# Shaping a nanobody against a DUF4365 protein

The target is a DUF4365 domain-containing protein from the bacterial family Chromobacteriaceae. Its site combines helices, strands and an adjoining loop, with both hydrophobic and charged side chains.

Target sequence: MTAWRLVAYKQLNARQKENYNFQKLAAALADYGFNCLRLTDDWEGADFIACHVDGQTFLKVQLKGRLAFDRKYCGKNIHIAFRDGDHFYLYPHDVLLNDVMALGLVKGSDSWEQKGTYHFSSLSQKQLNLLRPYRIAPYRR

Starting nanobody, 115 residues: QVQLQESGGGLVQAGGSLRLSCAVSGINNKWYGPYWYRQAPGKQRELVAIIAPDYTNNYADSAKGRFTISRDNTKNTVYLQMDNLKPEDTAVYYCNAVAQHNRYWGQGTQVTVSS

This is the structural model for those sequences.
């Protein structure tokens, strides 16, 4: 019998990382009552729909590699999810964008002002404090 | 059953001070915040101050140097001390807490700064 080995996340290629992150996030969201349905197209900026067991709550979710904002998501009720270490964050794009702008983070940058995009390569304590309400806990019993 | 209650709002002249309070009740497990937001007439609700468990607090640029957020853990109460108030600080101030992955809002307290 060959024992299955753990595989380090960094050894995965980009597509494998996307699939890995989707499966892990979907498993965590199951504890919150969500079923996640992967989309075949980049429909309205979403990679998957999270459907709650209440039959009334639906989240359009875009999976990203990092904390990011894009003007093309504004007004579309998009949630962004990304992995940081062994945690996921799932945040409402427009709400958190408003918060980071209030803290003086994205506003005035060349990337945001000219391209309408902003990506954080790492998370400072300021970003972590903003993200804390949107942390998705790992699997629960 | 989670409830947030803001208090301490009112009318104040420019340059004056107010202290807002947010009392949190009905939470039986770990929670975060309360955070302070405000909404001026005709504007979106915006973040004012964040209190963090490790006291690495953050402030909106419009509030830095004038506002101080603090917590009294024995009372489950968060305060916003607002000094050197300006007419543009006029807004309804809301506190917000997160418990069990749900966000909870208070009813708001009006702050009016006259010139």
């Amino acid at each position: 019998m060959t024992a299955w080995r753990l595989v380090a996340y960094k050894q995965l290629n980009a597509r494998q990382k996307e699939n890995y992150n989707f499966q892990k996030l979907a498993a965590a969201l199951a504890d919150y009552g969500f079923n996640c349905l992967r989309l075949t197209d980049d429909w309205e900026g979403a990679d998957f729909i999270a459907c709650h067991v209440d039959g009334q709550t639906f989240l359009k979710v875009q999976l990203k590699g990092r904390l990011a904002f894009d003007r093309k998501y504004c007004g579309k009720n998009i949630h962004i999810a990304f992995r940081d270490g062994d945690h996921f964050y799932l945040y409402p794009h427009d709400v958190l964008l408003n918060d980071v702008m209030a803290l003086g983070l994205v506003k005035g940058s060349d990337s945001w002002e000219q391209k309408g995009t902003y990506h954080f390569s790492s998370l400072s304590q300021k970003q972590l404090n903003l993200l804390r309400p949107y942390r998705i806990a790992p699997y629960r019993r | 059953q989670v409830q947030l209650q803001e208090s301490g709002g009112g009318l104040v002249q420019a340059g004056g001070s107010l202290r807002l309070s947010c009392a949190v009740s009905g939470i039986n497990n770990k929670w975060y915040g309360p955070y302070w937001y405000r909404q001026a007439p005709g504007k979106q609700r915006e973040l004012v101050a964040i209190i963090a468990p490790d006291y690495t607090n953050n402030y909106a640029d419009s509030a830095k140097g004038r506002f101080t957020i603090s917590r009294d853990n024995t009372k489950n109460t968060v305060y916003l001390q607002m000094d050197n108030l300006k007419p543009e600080d006029t807004a309804v101030y809301y506190c917000n807490a997160v418990a069990q992955h749900n966000r909870y809002w208070g009813q708001g307290t009006q702050v009016t700064v006259s010139s």

Numbering runs sequentially along each chain, not by an antibody scheme. All structures and effects here come from comparing computed models, and none is measured.

Each candidate carries substitutions made in the template, the best design so far, and replaces it only if predicted to bind better. At the start, the binder's framework rests on target Asp99, Ala102 and Leu103, while its three CDR loops reach the surrounding surface.

## Around target Arg132 and Pro133

Binder Tyr32, in CDR1, rests against target Arg132, and Ile50, in CDR2, against target Leu130. Do Y32K and I50V leave the target bound more firmly than the template does?

No, far less firmly, the prediction says. No reliable pose emerges. Lysine beside arginine could be repulsive, and valine has less reach than isoleucine, but the two effects cannot be separated.

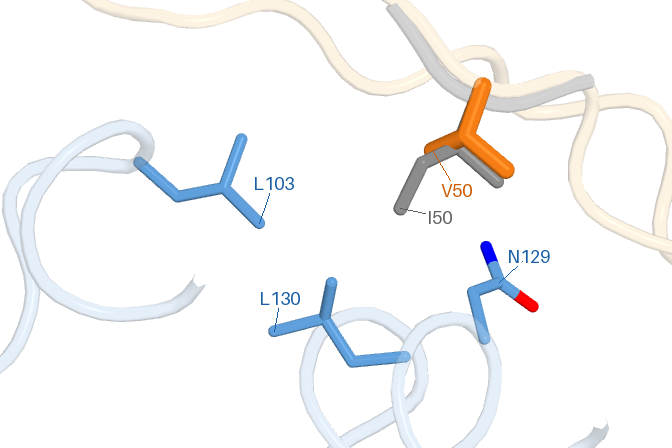
I50V overlaid on the template's pose near target Leu103, Asn129 and Leu130, with the old side chain gray, the new one orange and target residues blue. Here and below, any dashes link polar atoms that lie close in one sampled model; the text counts only contacts that most of the models share.

Binder Tyr35, in CDR1, lies on target Pro133. Asn58, in CDR2, touches target Leu103 and Lys126 and hydrogen-bonds to Asn129. Does the Y35V, N58R candidate retain less affinity?

Yes, it is predicted to retain much less, and its placement becomes uncertain. Valine may cover the proline poorly, while arginine would bring positive charge toward target Lys126.

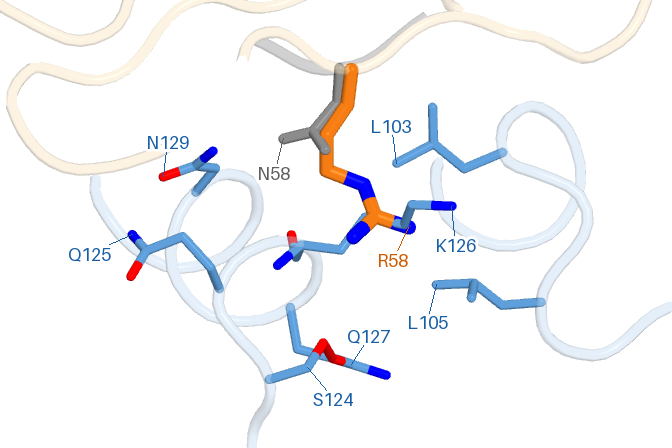
N58R overlaid on the template's pose near target Leu103, Lys126 and Asn129.

Y32S removes the binder's ring from target Arg132, and Y59V changes a CDR2 tyrosine that only grazes target Leu103. Is there any binding benefit?

None; the pair is a large predicted liability, with no dependable pose. Losing the ring against arginine is a plausible cause, though binder Tyr59 could also support its own loop.

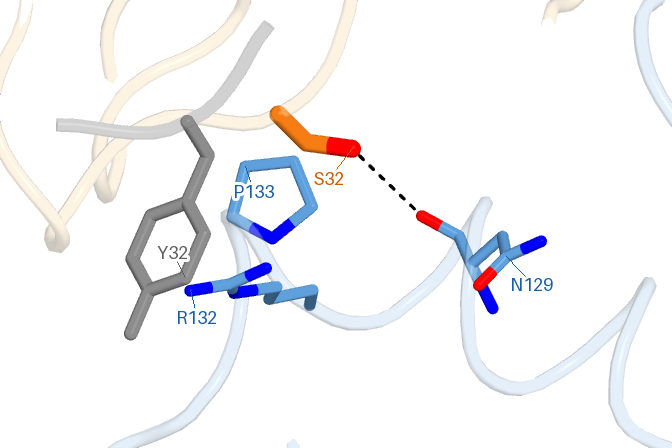
Y32S with target Asn129, Arg132 and Pro133.

Y32W and Y35K replace the binder tyrosines on target Arg132 and Pro133, respectively. Is binding tightened or loosened?

Greatly loosened, by the look of the model, which cannot settle on an arrangement. Tryptophan is aromatic but may be too bulky, and lysine offers proline no flat face.

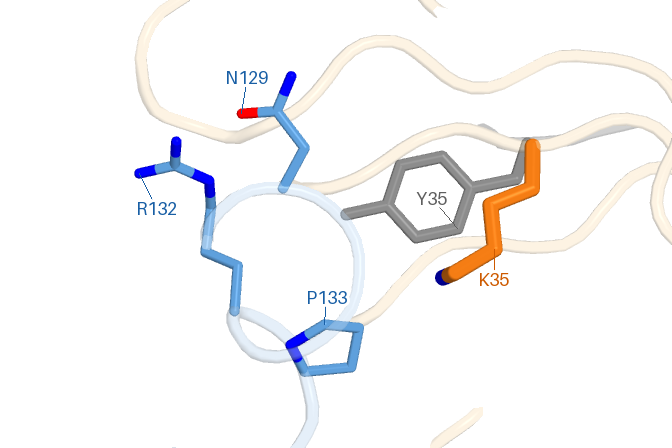
Y35K overlaid on the template's pose near target Asn129, Arg132 and Pro133.

## CDR2 and the flanking loops

In the binder's CDR2, Ala52 brushes target Asn129 and Arg132, Pro53 leans on Arg132, and Asp54 skims Gln125. In CDR3, Arg103 hydrogen-bonds to target Tyr134. What do A52N, P53E, D54S and R103T do to the interaction?

They loosen it in the prediction. Binder Asn52 settles against target Asn129, but the other three new residues make no lasting contact. One gain apparently cannot repay those losses, and the glutamate forms no salt bridge with target Arg132.

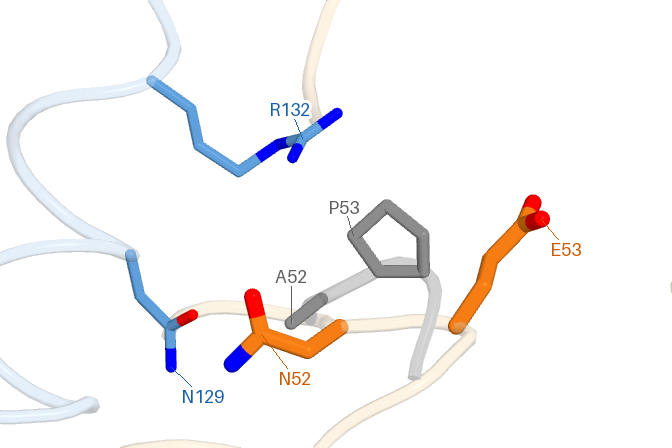
A52N and P53E with target Asn129 and Arg132.

Binder Tyr35 meets target Pro133, Ile50 meets Leu130, and Ala52 and Pro53 lie by Arg132, the alanine only loosely. What is the net effect of Y35T, I50M, A52Y and P53V?

A net loss in predicted binding, in a different pose. Binder Met50 and Tyr52 now touch target Asp94 and Asn98, with Met50 also on Val95, which Thr35 merely grazes. Binder Val53 contacts target Ala102 and makes a backbone hydrogen bond with Asn98. These contacts seem a poor exchange for the original ones.

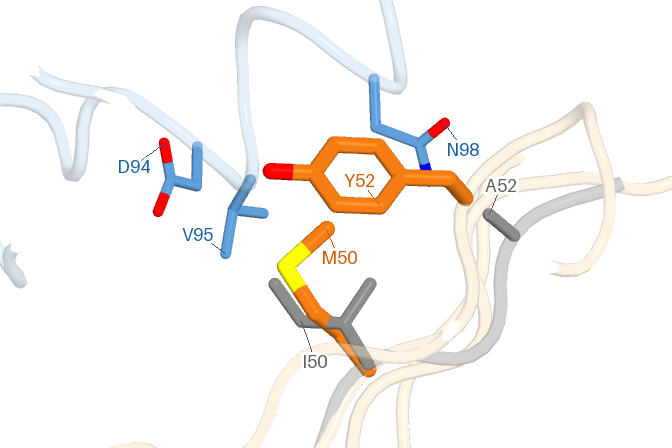
I50M and A52Y near target Asp94, Val95 and Asn98, with the old binder overlaid on the new pose.

Y32I and Y35R again replace the binder rings on target Arg132 and Pro133. Would you expect the target to be held more firmly?

The model has it held far less firmly, with no clear docking position. Two flat surfaces are gone, and the added arginine may be unwelcome near target Arg132.

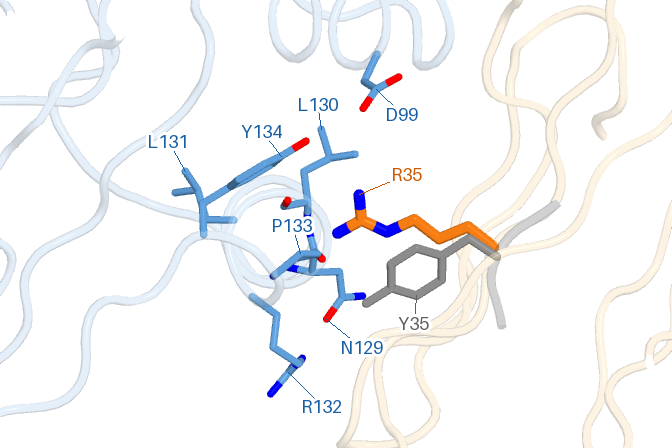
Y35R overlaid on the template's pose near target Asp99, Arg132 and Pro133.

Binder Tyr32 and Pro53 share target Arg132; Asn58 contacts target Leu103, Lys126 and Asn129; and Tyr59 skims Leu103. Does a candidate with Y32D, P53G, N58Y and Y59I retain less affinity?

Yes, far less is predicted, and the pose is unresolved. Aspartate could attract arginine, but any such benefit may be swamped by lost packing, a more flexible CDR2 or crowding at binder position 58.

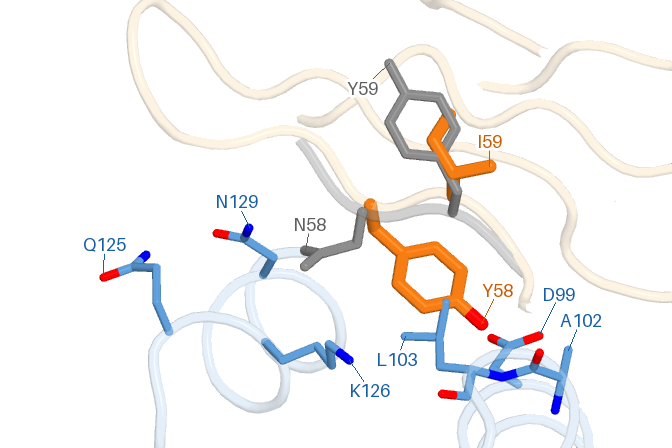
N58Y and Y59I overlaid on the template's pose near target Leu103, Lys126 and Asn129.

Y32F and I50L conservatively alter the binder's contacts with target Arg132 and Leu130. They come with Y59D, at the fringe of target Leu103, and R103T, at the hydrogen bond to target Tyr134. Does binding benefit?

No, the computed penalty is large, and no trustworthy complex forms. Phenylalanine lacks only tyrosine's hydroxyl, but with three other substitutions present, this does not show that the hydroxyl matters.

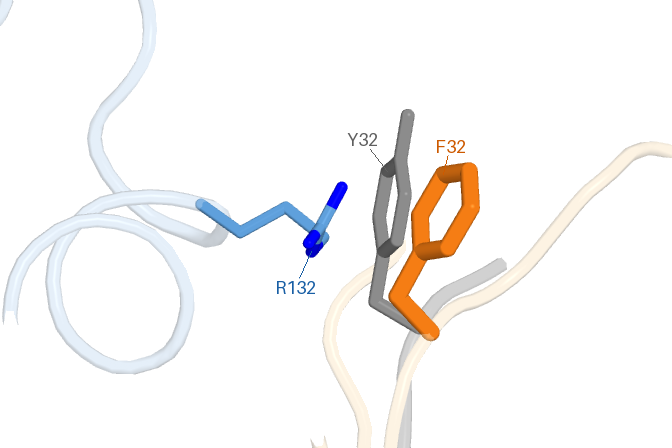
Y32F overlaid on the template's pose beside target Arg132.

Binder Thr56, in CDR2, touches target Gln125 and hydrogen-bonds to Asn129 through both backbone and side chain. Binder Arg103 bonds to target Tyr134. With T56I and R103I, does binding tighten or loosen?

It loosens sharply in the model, leaving the binder's position in doubt. Isoleucine's side chain cannot hydrogen-bond, so two polar anchors are probably lost together.

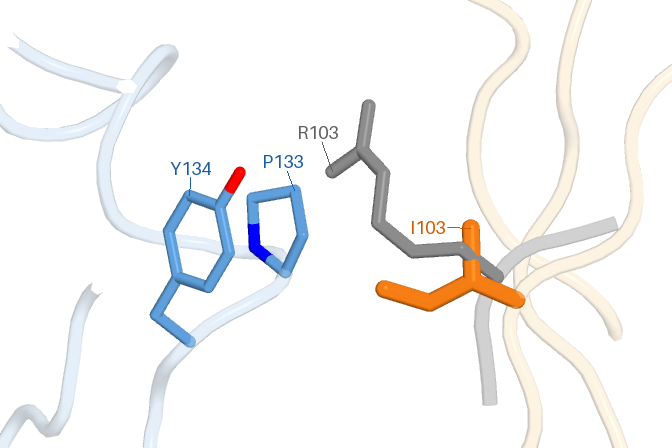
R103I overlaid on the template's pose near target Pro133 and Tyr134.

## CDR3 and the target's aromatic residues

Binder Gly33, in CDR1, and Ala99, in CDR3, have no regular target partner. Thr56 engages target Gln125 and Asn129, and His101, in CDR3, touches the target's own Tyr32. What do G33A, T56S, A99I and H101F do to the interaction?

They weaken the predicted interaction, and the pose shifts. Binder Phe101 reaches target Leu29, Tyr32, Phe34, Leu90, Tyr134 and Ile136, Ala33 meets Pro133, and Asp54 forms a salt bridge with Arg132; Ile99 stays unengaged. However, binder Ser56 hardly reaches target Asn129, while binder Tyr32, Tyr37 and Asn58 lose their packing on target Arg132, Asp99 and Lys126. Those losses may outweigh the new contacts.

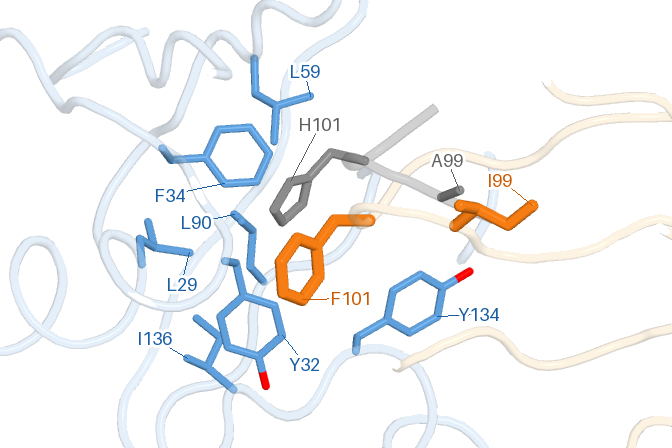
H101F and A99I near target Leu29, Tyr32, Phe34, Leu90 and Ile136, with the old binder overlaid on the new pose.

Binder Ala52 grazes target Asn129 and Arg132, and Asn58 contacts Leu103, Lys126 and Asn129. Binder His101 touches target Tyr32, and Arg103 bonds to Tyr134. What is the net effect of A52Y, N58D, H101F and R103N?

A net gain in predicted binding, so all four enter the template. Binder Tyr52 spreads over target Lys126, Asn129 and Leu130, while Ile50 moves from Leu130 to Leu103. Binder Asp58 keeps target Leu103 and forms a salt bridge with Lys126, which is no longer close to the binder's like-charged Lys64. Binder Phe101 covers target Tyr32, Tyr134, Arg135 and Ile136, and Asn103 preserves the bond to Tyr134.

Broader packing and better charge matching probably cooperate, with no single substitution isolated. A52Y and H101F each appear in a weaker candidate above, so context seems to matter.

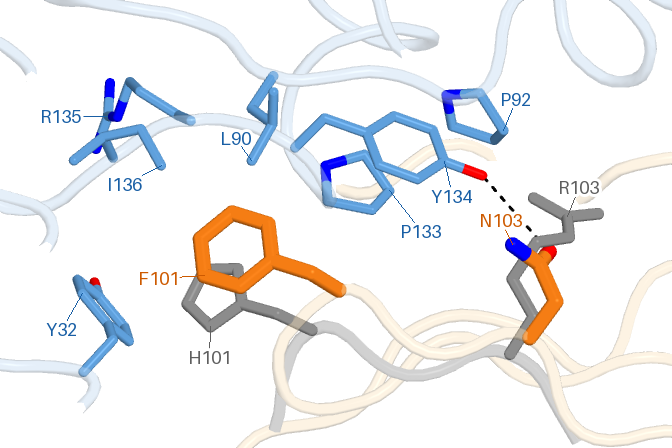
H101F and R103N near target Tyr32, Tyr134, Arg135 and Ile136, with the old binder overlaid on the new pose.

Binder Pro53 now rests on target Asn129 and Arg132, and Asn103 bonds to Tyr134. Do P53D and N103Q leave the target bound more firmly?

No, about as firmly in the prediction, and the template stays. Binder Gln103 keeps the hydrogen bond, suggesting that either amide serves. Asp53 only brushes target Arg132 and Tyr52 slips off target Lys126, at little apparent overall cost.

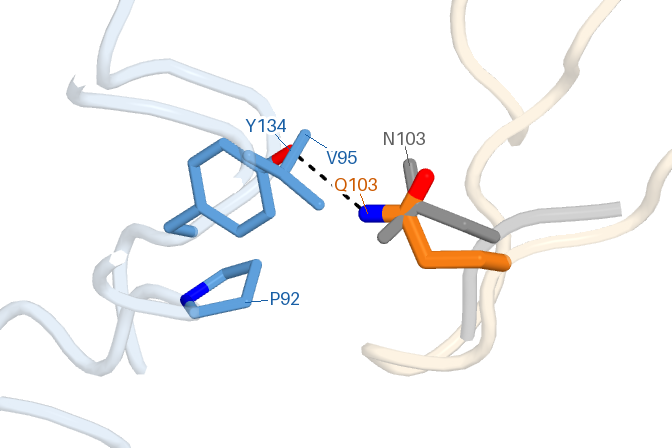
N103Q with target Pro92, Val95 and Tyr134.

G33A adds a methyl group where the binder has no steady contact, and P53D again replaces the proline on target Asn129 and Arg132. Does this candidate retain less affinity?

Yes, it is expected to retain less. Binder Asp53 forms a salt bridge with target Arg132 and Ala33 meets Pro133, but binder Tyr32 loses both of these partners. Since P53D is tolerated alongside N103Q, suspicion falls on the alanine, alone or with the aspartate, for displacing the tyrosine.

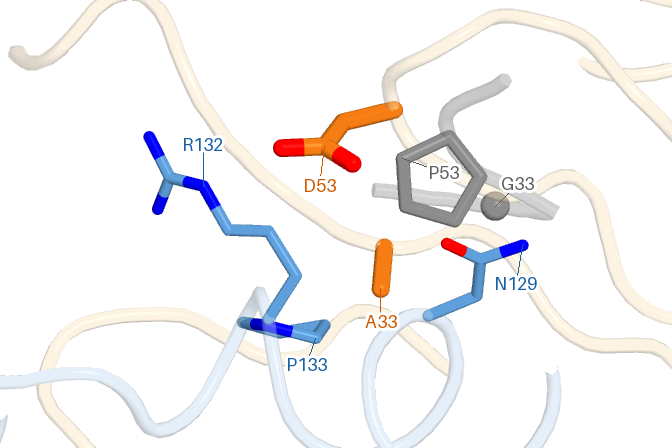
P53D and G33A with target Asn129, Arg132 and Pro133.

Binder Tyr32 hydrogen-bonds to target Arg132 and packs against it and Pro133, which Tyr35 now only skims. Binder Phe101 covers target Tyr32, Tyr134, Arg135 and Ile136, and Asn103 bonds to Tyr134. Is there any benefit from Y32L, Y35L, F101D and N103Q?

None; the predicted harm is large, and no convincing pose survives. Three rings disappear, and placing aspartate on a largely hydrophobic patch is probably costly.

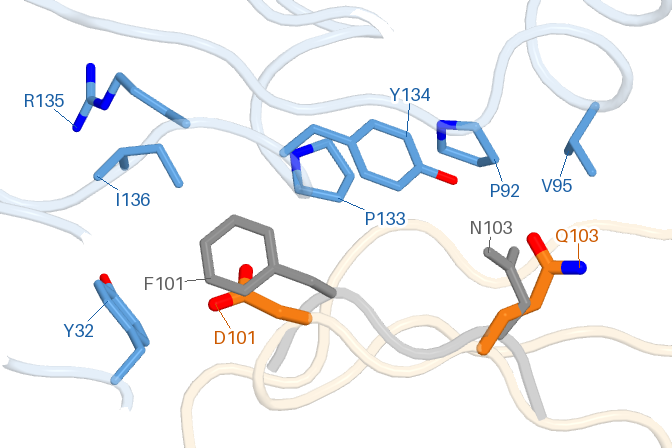
F101D and N103Q overlaid on the template's pose near target Tyr32, Tyr134 and Ile136.

D54S shortens a binder residue now hydrogen-bonded to target Asn129. F101Y adds a hydroxyl to the ring on target Tyr32, Tyr134, Arg135 and Ile136. Is binding tightened or loosened?

Much loosened, going by the model, which finds no secure placement. Serine may miss its partner, or the added hydroxyl may lack room or a hydrogen bond. Either could explain the loss.

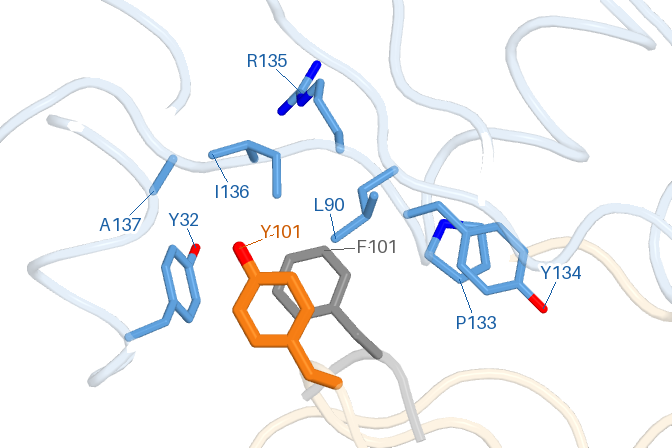
F101Y overlaid on the template's pose near target Tyr32, Leu90, Tyr134 and Ile136.

## From target Pro133 to Lys126

Binder Trp31, in CDR1, makes no persistent target contact, while Val98, in CDR3, sits on target Pro133 and Tyr134. What do W31I and V98P do to the interaction?

They tighten it in the prediction, and both join the template. Ile31 remains unengaged and Pro98 keeps valine's partners, so their own contacts do not explain the gain. Elsewhere, binder Gln100 gains a hydrogen bond to target Tyr32, and Asp54 adds packing and a backbone bond with target Asn129. Binder Tyr32 gives up its hydrogen bond to target Arg132, and Phe101 leaves target Tyr134 and Arg135. Proline may steady CDR3 in a useful shape, though W31I could contribute too.

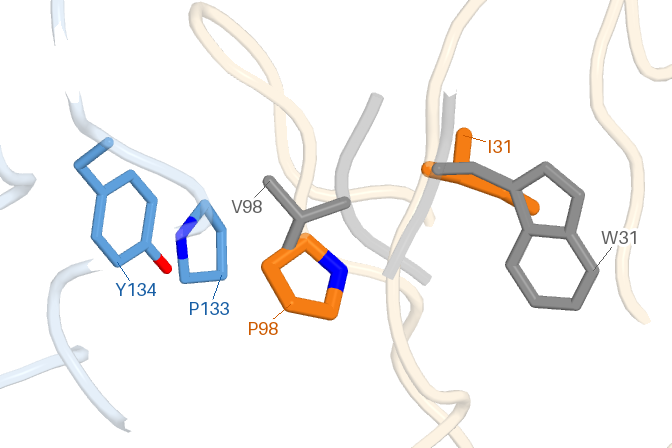
V98P and W31I with target Pro133 and Tyr134.

Binder Tyr52 spans target Lys126, Asn129 and Leu130, and Asp58 touches Leu103 and pairs with Lys126. What is the net effect of Y52H and D58S?

A net loss in modelled binding. Binder His52 keeps only target Asn129, and Ser58 only Leu103, while Ile50 and Pro53 also lose contacts. A new salt bridge from binder Asp54 to target Arg132 apparently cannot replace the larger ring and the charge pairing at Lys126.

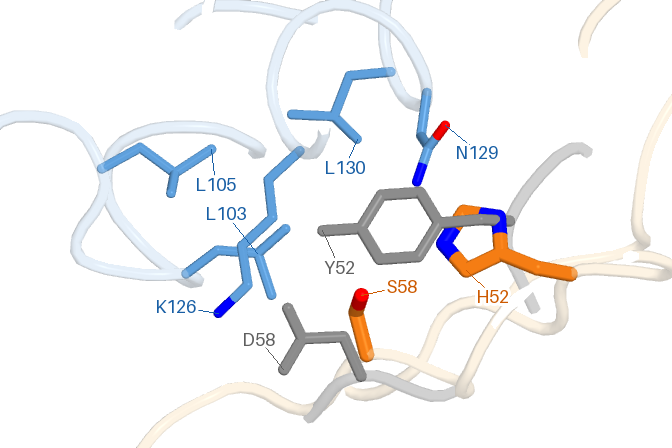
Y52H and D58S with target Leu103, Lys126, Asn129 and Leu130.

## What the target wants

The best design carries W31I, A52Y, N58D, V98P, H101F and R103N. It is predicted to bind far better than the starting nanobody, with a confidently modelled interface.

Final sequence: QVQLQESGGGLVQAGGSLRLSCAVSGINNKIYGPYWYRQAPGKQRELVAIIYPDYTNDYADSAKGRFTISRDNTKNTVYLQMDNLKPEDTAVYYCNAPAQFNNYWGQGTQVTVSS

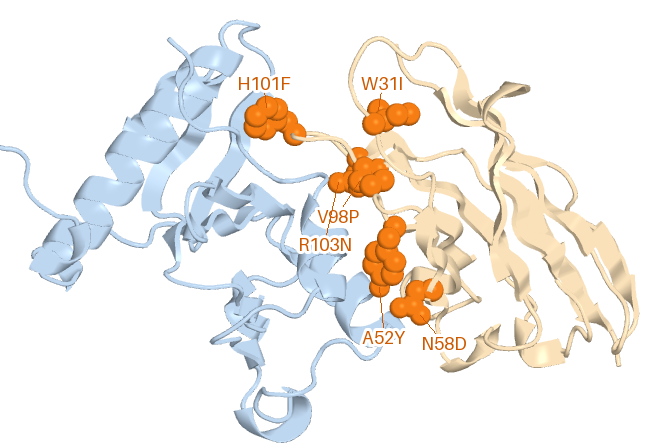
The whole final complex, with the target pale blue, the binder pale orange and side chains that differ from the start as orange spheres.

The predictions favor aromatic side chains at three binder positions: Tyr32 on target Arg132 and Pro133; Tyr52 across target Lys126, Asn129 and Leu130; and Phe101 among target Leu29, Tyr32, Phe34, Leu90 and Ile136. Compact, nonpolar Pro98 fits against target Pro133 and Tyr134.

They also favor matched polar partners: binder Asp58 for target Lys126, Asp54 for target Asn129, Gln100 for target Tyr32, and an amide at binder position 103 for target Tyr134. Binder Tyr37, Leu47, Ile50 and Ala60, never improved upon here, cover the patch formed by target Asp99, Ala102 and Leu103.

The models argue against replacing binder Tyr32 or Tyr35, enlarging Gly33, putting positive charge near target Lys126, or adding polarity to binder Phe101, although each warning rests on combined substitutions. Above all, they favor adding contacts while preserving existing ones: a new salt bridge to target Arg132 brings no predicted gain when packing is lost elsewhere.